Scientist: How does a nanobody grip a surface where aromatic and aliphatic side chains lie among lysines and an arginine? That is the problem at this site on the PH domain of opy1, from Schizosaccharomyces pombe.

The target reads: RVLKSGWLIKKGHATSTKKQLWAVLRRDQLSFYKDEKEYKTKFIFPTQDISAVAYYKEKSPKTFFLYLNEKIIRLIATSNEDAEEWVHVLRSTTG

The starting nanobody reads: QVQLVESGGGLVQAGDSLRLSCAASGRTSSTALMGWFRQALGKEREFVAVISLSSGNTYYTDSVKGRFTISRDNAKNTVYLQMNSLKPEDTAVYYCARLEEEPKPFAVFDEQYDYWGQGTQVTVSS

Modelled complex:
């Protein structure tokens, strides 16, 4: 069962490195696809690998950070409300 | 508020060592993260190292592992970056940054940090 899905932008360090991905959260995994048809998987993470979700609404709006084992992923939602929903559901699923 | 002041930058030769200091003043907490970033001319600012003031745990970018050591002196509200075996590619303005109220074990993106110093220039000649 899908808990939440939607478009997120994964942004690297350089301003030109960003990639729009279709994210799908299930109870046991967070998957990223090229598009909403979900034919081409880019990344899959078990939800147990998500150790924390950081969100600094005022200084970095729409943006949240996933702590995944040895790395941090920077994700940009479509709105502040969307980011808050992602953060809420991710924290509920992993906490 | 918190103010951060870096010191210790300068001009050195490849292979030399240099120690940067970052003194924090103002309303500080013992649970903060303190980090170093650097920005070379014409490049994006990049993460170098971070230390948790509460746990002492550290995290480094790959290019400095084994050469740089971040450390803390909580009594002085000061963090240090010991830079050994310096290379010309380490040339940059080094910035100290502080993330108050650390809910996470480390932070590697500059937009995660609350306070920044003015930076100190490190130049490594060949």
């Amino acid at each position: 069962r899908v808990l939440k899905s939607g478009w997120l932008i994964k942004k690297g360090h350089a301003t030109s490195t960003k990639k729009q991905l279709w994210a799908v959260l299930r109870r046991d995994q967070l998957s990223f696809y090229k598009d909403e048809k979900e034919y081409k998987t880019k990344f899959i993470f078990p939800t147990q690998d998500i150790s924390a979700v950081a969100y600094y609404k005022e200084k970095s709006p729409k943006t949240f950070f996933l702590y995944l084992n040895e790395k941090i992923i920077r994700l940009i939602a479509t709105s502040n409300e969307d980011a808050e929903e992602w953060v809420h559901v991710l924290r509920s699923t992993t906490g | 508020q918190v103010q951060l002041v870096e010191s210790g930058g300068g001009l050195v030769q490849a292979g030399d060592s240099l120690r940067l200091s970052c003194a924090a003043s103002g309303r500080t907490s013992s649970t903060a993260l303190m980090g170093w970033f650097r920005q070379a001319l014409g490049k994006e600012r990049e993460f170098v190292a971070v230390i948790s003031l509460s746990s002492g745990n550290t995290y480094y970018t790959d290019s400095v592992k084994g050469r740089f050591t971040i450390s803390r002196d909580n009594a002085k509200n000061t963090v240090y970056l010991q830079m050994n075996s310096l290379k010309p590619e380490d040339t940059a303005v080094y910035y100290c940054a502080r993330l108050e109220e650390e809910p996470k074990p480390f932070a590697v993106f500059d937009e995660q940090y609350d306070y920044w110093g003015q930076g100190t220039q490190v130049t490594v000649s060949s």

Colleague: It has to cover greasy patches while accommodating the charges, here mostly with its CDR3 loop. All structures and binding outcomes we discuss are computed predictions, not measurements. Numbering is sequential along each chain, with no antibody scheme.

Scientist: Take the starting design as the reference. Binder Phe109 rests against target His13, Phe65, Ile72 and Arg74. What does F109R do?

Colleague: It comes out behind in the prediction, with no reliable pose. Arginine probably suits this largely nonpolar patch poorly, and puts a positive charge beside target Arg74.

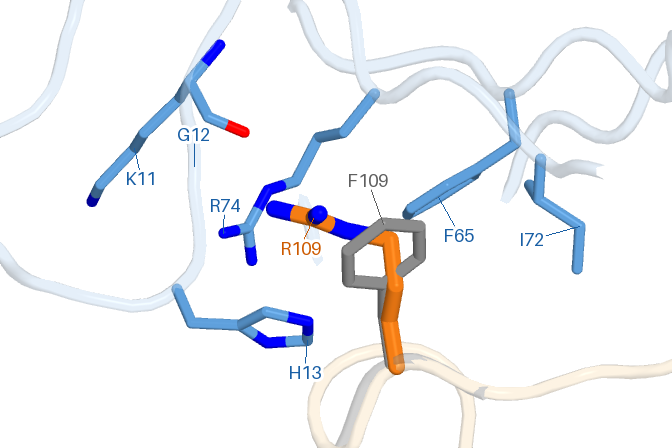
F109R overlaid on the reference pose near target His13, Phe65, Ile72 and Arg74, with the old side chain gray, the new orange and target residues blue. These views use one predicted model apiece and draw its polar contacts as dashes; the discussion ignores those that don't recur across predictions.

Scientist: And Q112A? Binder Gln112 contacts target Tyr56 and Phe65, hydrogen-bonds to Tyr67, and bonds through its backbone to Lys59.

Colleague: The prediction puts it behind, without a settled placement. Alanine is likely too short to reach those rings.

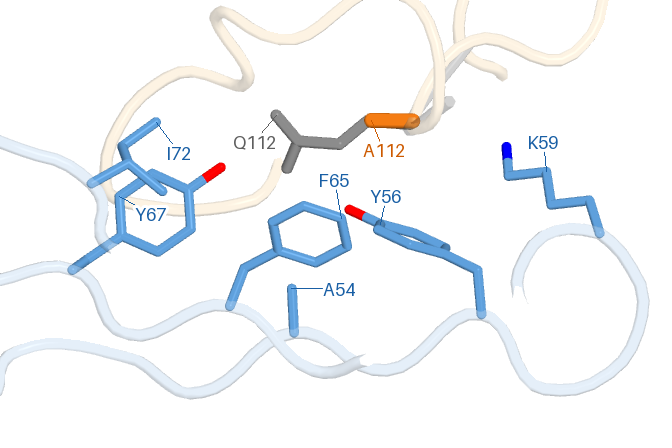
Q112A overlaid on the reference pose, with target Tyr56, Lys59, Phe65 and Tyr67.

Scientist: D114R reverses a charge that forms a salt bridge with target Lys59.

Colleague: It comes out about level, so the reference stays. Arg114 finds no steady partner, and the binder loses Val108's packing and Gln112's backbone bond. However, binder Glu44 and Asp110 gain salt bridges to target Lys11 and Arg74, and Tyr113's backbone bonds to Lys59, which may compensate.

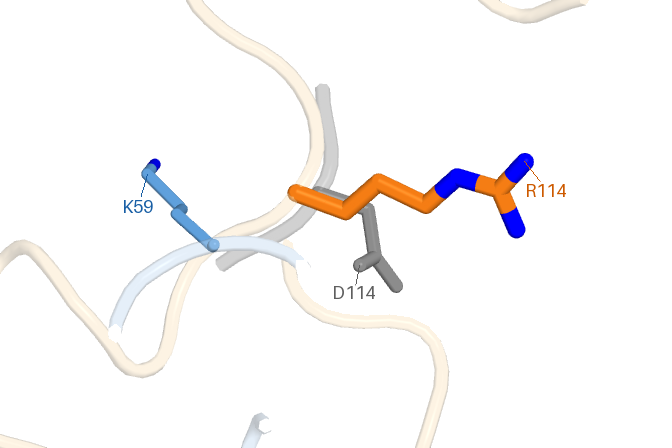
D114R beside target Lys59.

Scientist: What about Q112L, replacing the glutamine that meets target Tyr56, Lys59, Phe65 and Tyr67?

Colleague: That design falls behind, its pose uncertain. Leucine cannot make the side-chain hydrogen bond, and its branched shape may fit poorly among the rings.

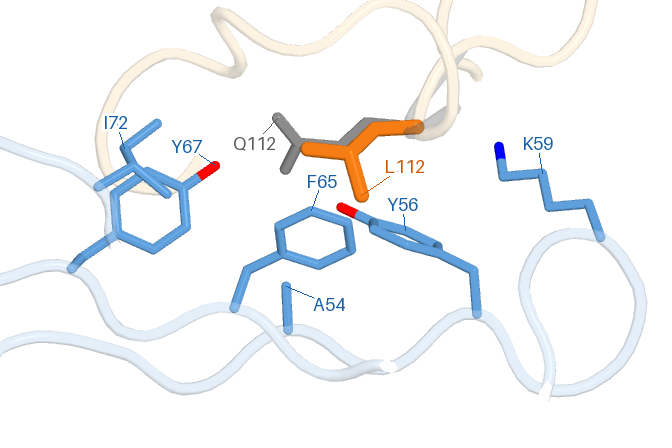
Q112L overlaid on the reference pose, with target Tyr56, Lys59, Phe65 and Tyr67.

Scientist: Y113F removes a hydroxyl from a binder residue that only grazes target Lys59.

Colleague: It comes out behind, with no dependable pose. So faint a contact doesn't explain that.

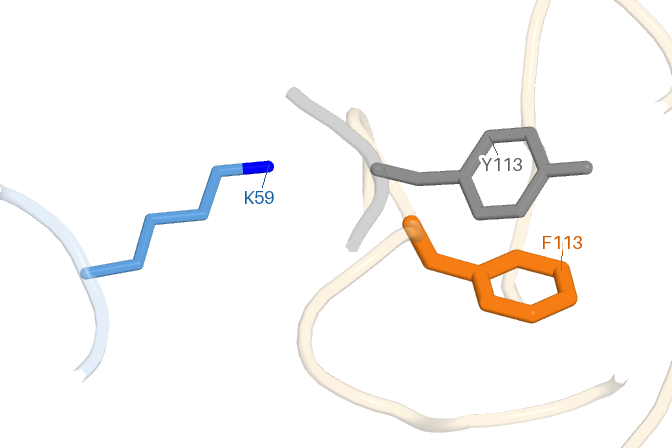
Y113F beside target Lys59.

Scientist: Now P103S/F106L/V108Y. Binder Pro103 has no steady contact, Phe106 lies against target Tyr67 and Ile72 with a backbone bond to Tyr67, and Val108 touches Ile72.

Colleague: This comes out far ahead in the prediction and becomes the reference. Ser103 meets Tyr67, Leu106 merely brushes Ile72, and binder Pro105 leaves Tyr67. Tyr108 covers target His13 and Ile72 and hydrogen-bonds to Ile72's backbone. That added reach may help, but the swaps share the credit.

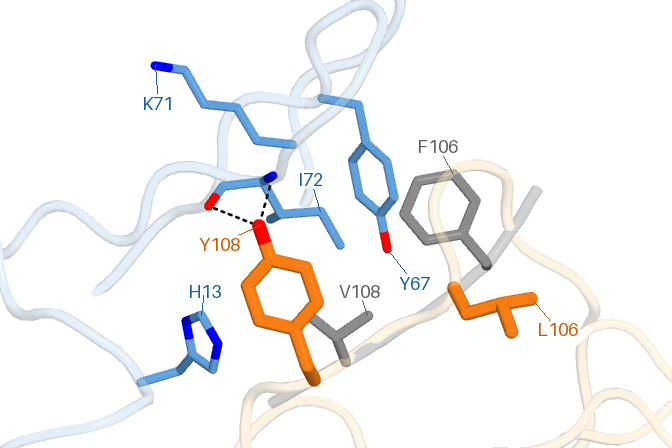
V108Y and F106L with target His13, Tyr67, Lys71 and Ile72.

Scientist: Then P105L/Y108W/Y113E? Binder Pro105 now sits against target Glu70, Lys71 and Ile72, Tyr108 holds His13 and Ile72, and Tyr113's backbone bonds to Lys59.

Colleague: The prediction places it far behind and gives no trustworthy pose. Losing proline's rigidity, crowding in tryptophan or adding a charge could each be responsible.

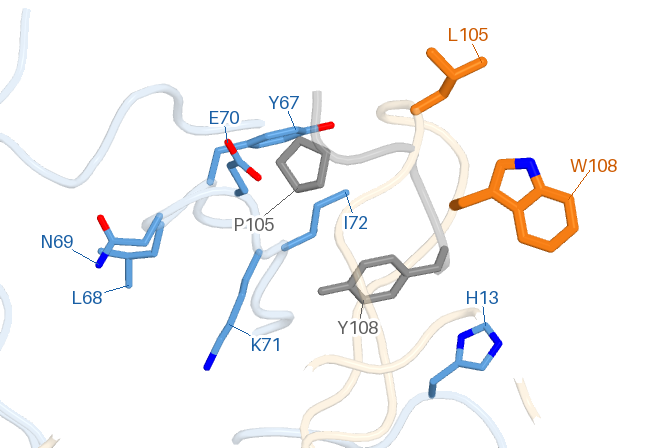
Y108W and P105L with target His13, Glu70, Lys71 and Ile72.

Scientist: How about P105Q alone, at that contact with target Glu70, Lys71 and Ile72?

Colleague: It lands behind the reference. Gln105 touches target Tyr67 instead. Proline's ring probably shapes the loop so that it meets the Glu70 to Ile72 stretch.

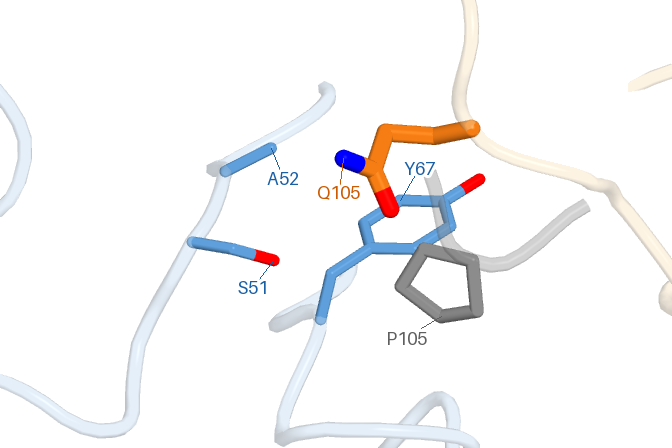
P105Q with the reference binder overlaid on the new pose, near target Ala52 and Tyr67.

Scientist: S103F puts a ring where the binder's serine touches target Tyr67.

Colleague: In the prediction it trails. Phe103 makes no lasting contact, and binder Pro105 returns to Tyr67. The bulk may push the loop into another arrangement.

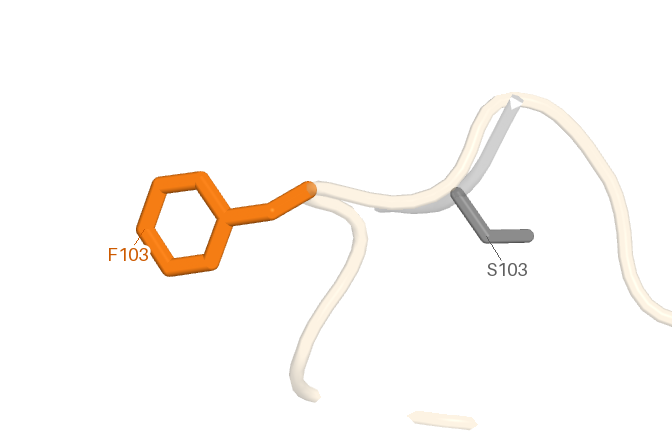
S103F with the reference binder overlaid on the new pose, and no target residue close enough to draw.

Scientist: E101G removes a binder side chain that just skims target Tyr56.

Colleague: It comes out ahead and is the new reference. Gly101 has no steady target contact, so contacts don't explain the gain. Perhaps the loop settles more easily.

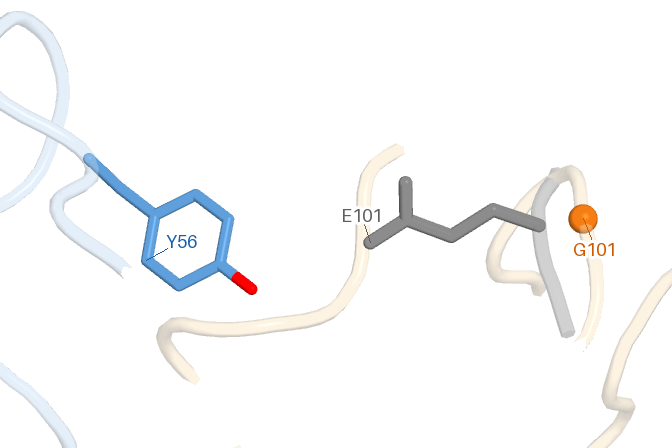
E101G near target Tyr56.

Scientist: What happens with D110R? Binder Asp110 forms a salt bridge with target Arg74.

Colleague: The design drops far behind, with no convincing pose. An attraction has likely become a repulsion between arginines.

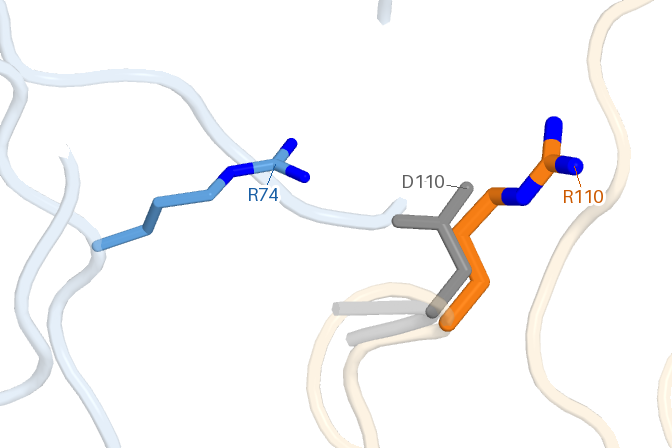
D110R beside target Arg74.

Scientist: And F109G? That binder ring currently contacts target Gly12, His13, Phe65, Ile72 and Arg74.

Colleague: Far behind in the prediction, and without a settled pose. Glycine presumably leaves a hollow in the middle of the interface.

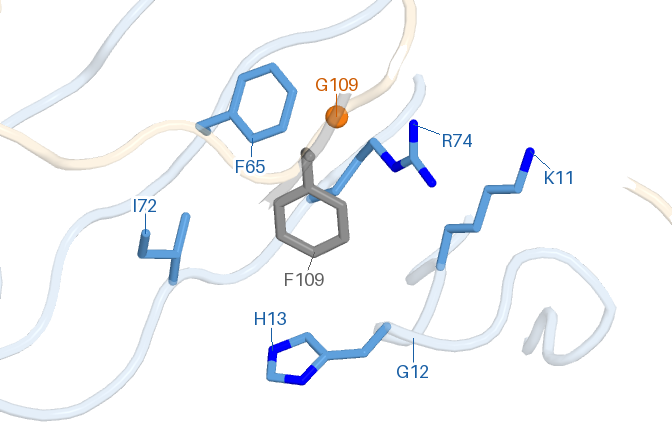
F109G with target Gly12, His13, Phe65, Ile72 and Arg74.

Scientist: F109D replaces the same ring with an acid, near target Arg74.

Colleague: It also comes out far behind, with no reliable placement. A possible charge pair apparently cannot replace the ring's broad packing, and burying a carboxylate against Phe65 and Ile72 would be costly.

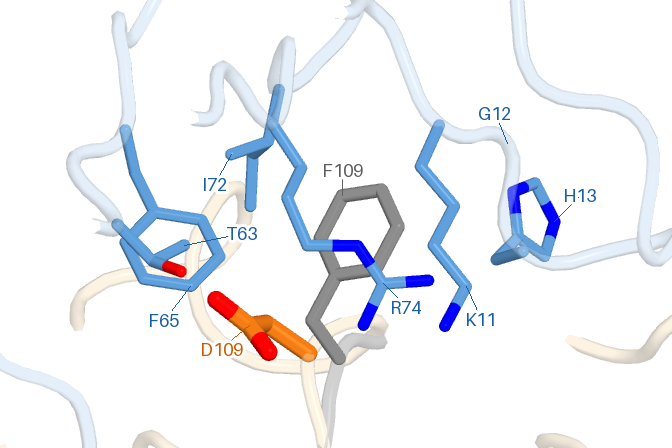
F109D overlaid on the reference pose, with target His13, Phe65, Ile72 and Arg74.

Scientist: What of Q112M? Binder Gln112 still contacts target Tyr56 and Phe65 and hydrogen-bonds to Tyr67.

Colleague: The prediction puts it ahead, making it the reference. Met112 gives up the hydrogen bond but nestles against Tyr56, Phe65, Tyr67 and Ile72. Like glutamine it is long and unbranched, which may be what alanine and leucine lack, though those swaps were made in the starting loop.

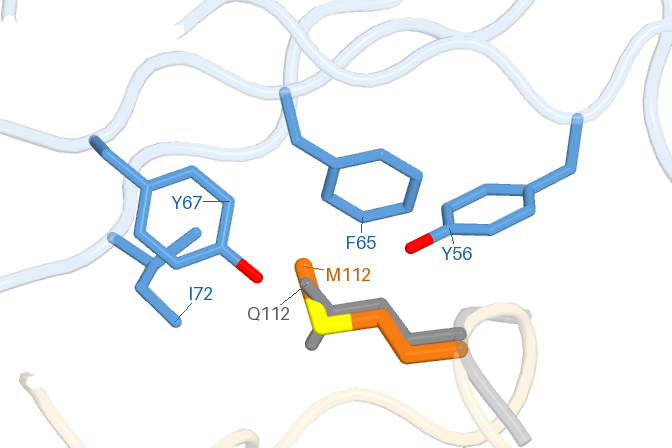
Q112M among target Tyr56, Phe65, Tyr67 and Ile72.

Scientist: A107G trims a binder residue in light contact with target Ile72.

Colleague: It comes out behind. Gly107 brushes Ile72 much as before, so contacts offer no explanation. The loop may become too flexible.

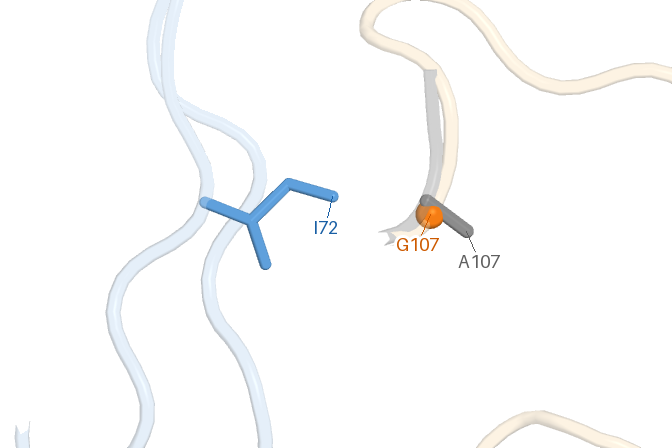
A107G beside target Ile72.

Scientist: Y108E replaces the binder tyrosine that covers target His13 and Ile72 and bonds to Ile72's backbone.

Colleague: That one finishes behind in the prediction. Glu108 keeps His13 but loses both the packing and the bond at Ile72, which probably accounts for it.

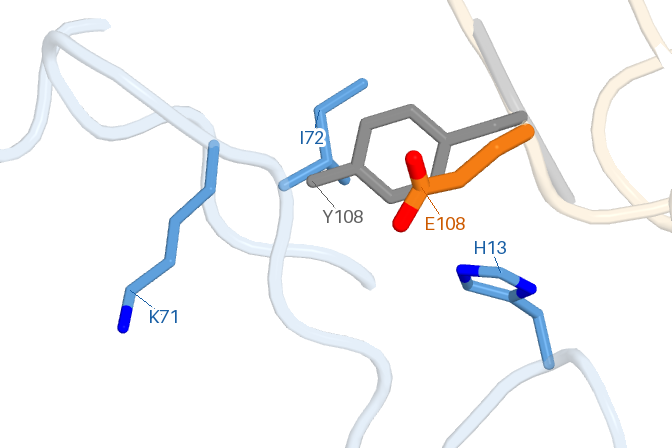
Y108E with target His13, Lys71 and Ile72.

Scientist: And Y108N/F109I/Y113F? That changes the binder's rings on target His13 and Ile72, with Phe109 also reaching Phe65 and Arg74, plus the tyrosine whose backbone bonds to Lys59.

Colleague: It comes out far behind, with no credible pose. Shrinking both neighboring rings likely strips away much of the packing, but Y113F also trailed alone, so the blame can't be assigned.

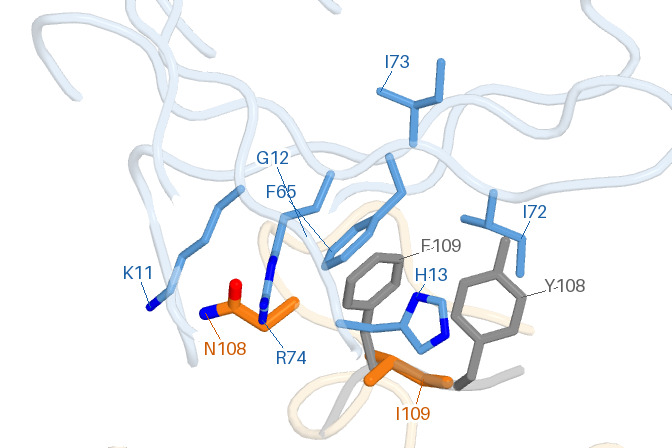
F109I and Y108N overlaid on the reference pose, with target His13, Phe65, Ile72 and Arg74.

Scientist: Which design is best overall?

Colleague: The one carrying E101G/P103S/F106L/V108Y/Q112M. It comes out far ahead of the start in the prediction, with a confidently modelled interface.

Its sequence is: QVQLVESGGGLVQAGDSLRLSCAASGRTSSTALMGWFRQALGKEREFVAVISLSSGNTYYTDSVKGRFTISRDNAKNTVYLQMNSLKPEDTAVYYCARLEGESKPLAYFDEMYDYWGQGTQVTVSS

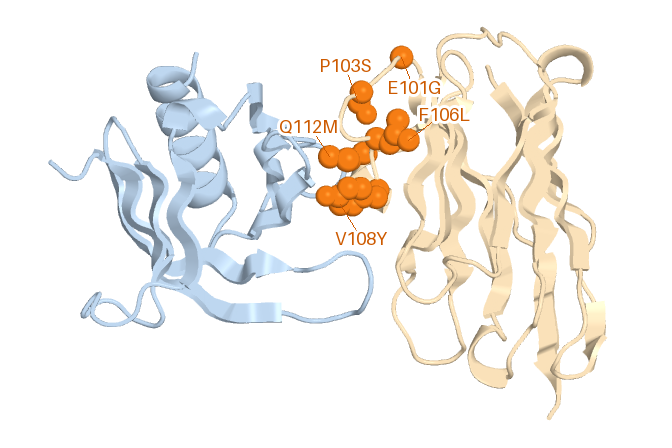
The whole final complex, with the target pale blue, the binder pale orange and side chains that differ from the start as orange spheres.

Scientist: So what does this target want from a binder?

Colleague: The predictions favor a nonpolar center with acids around it. On the binder, that means an aromatic ring at 109 against target His13, Phe65, Ile72 and Arg74, a tyrosine at 108 that both packs on and hydrogen-bonds to Ile72, and a long, unbranched methionine at 112 among Tyr56, Phe65 and Tyr67. Binder Asp110 and Glu111 pair with target Arg74, while framework Glu44 and Phe47 meet Lys11 and His13. Asp114 pairs with target Lys59 but looks dispensable, at least in the starting design.

For the rest of the binder's loop, they favor Gly101, Pro105, Ala107 and Tyr113. Avoid positive charge facing target Arg74, a missing or charged side chain at 109, an acid at 108, alanine or leucine at 112, and a bulky ring at 103.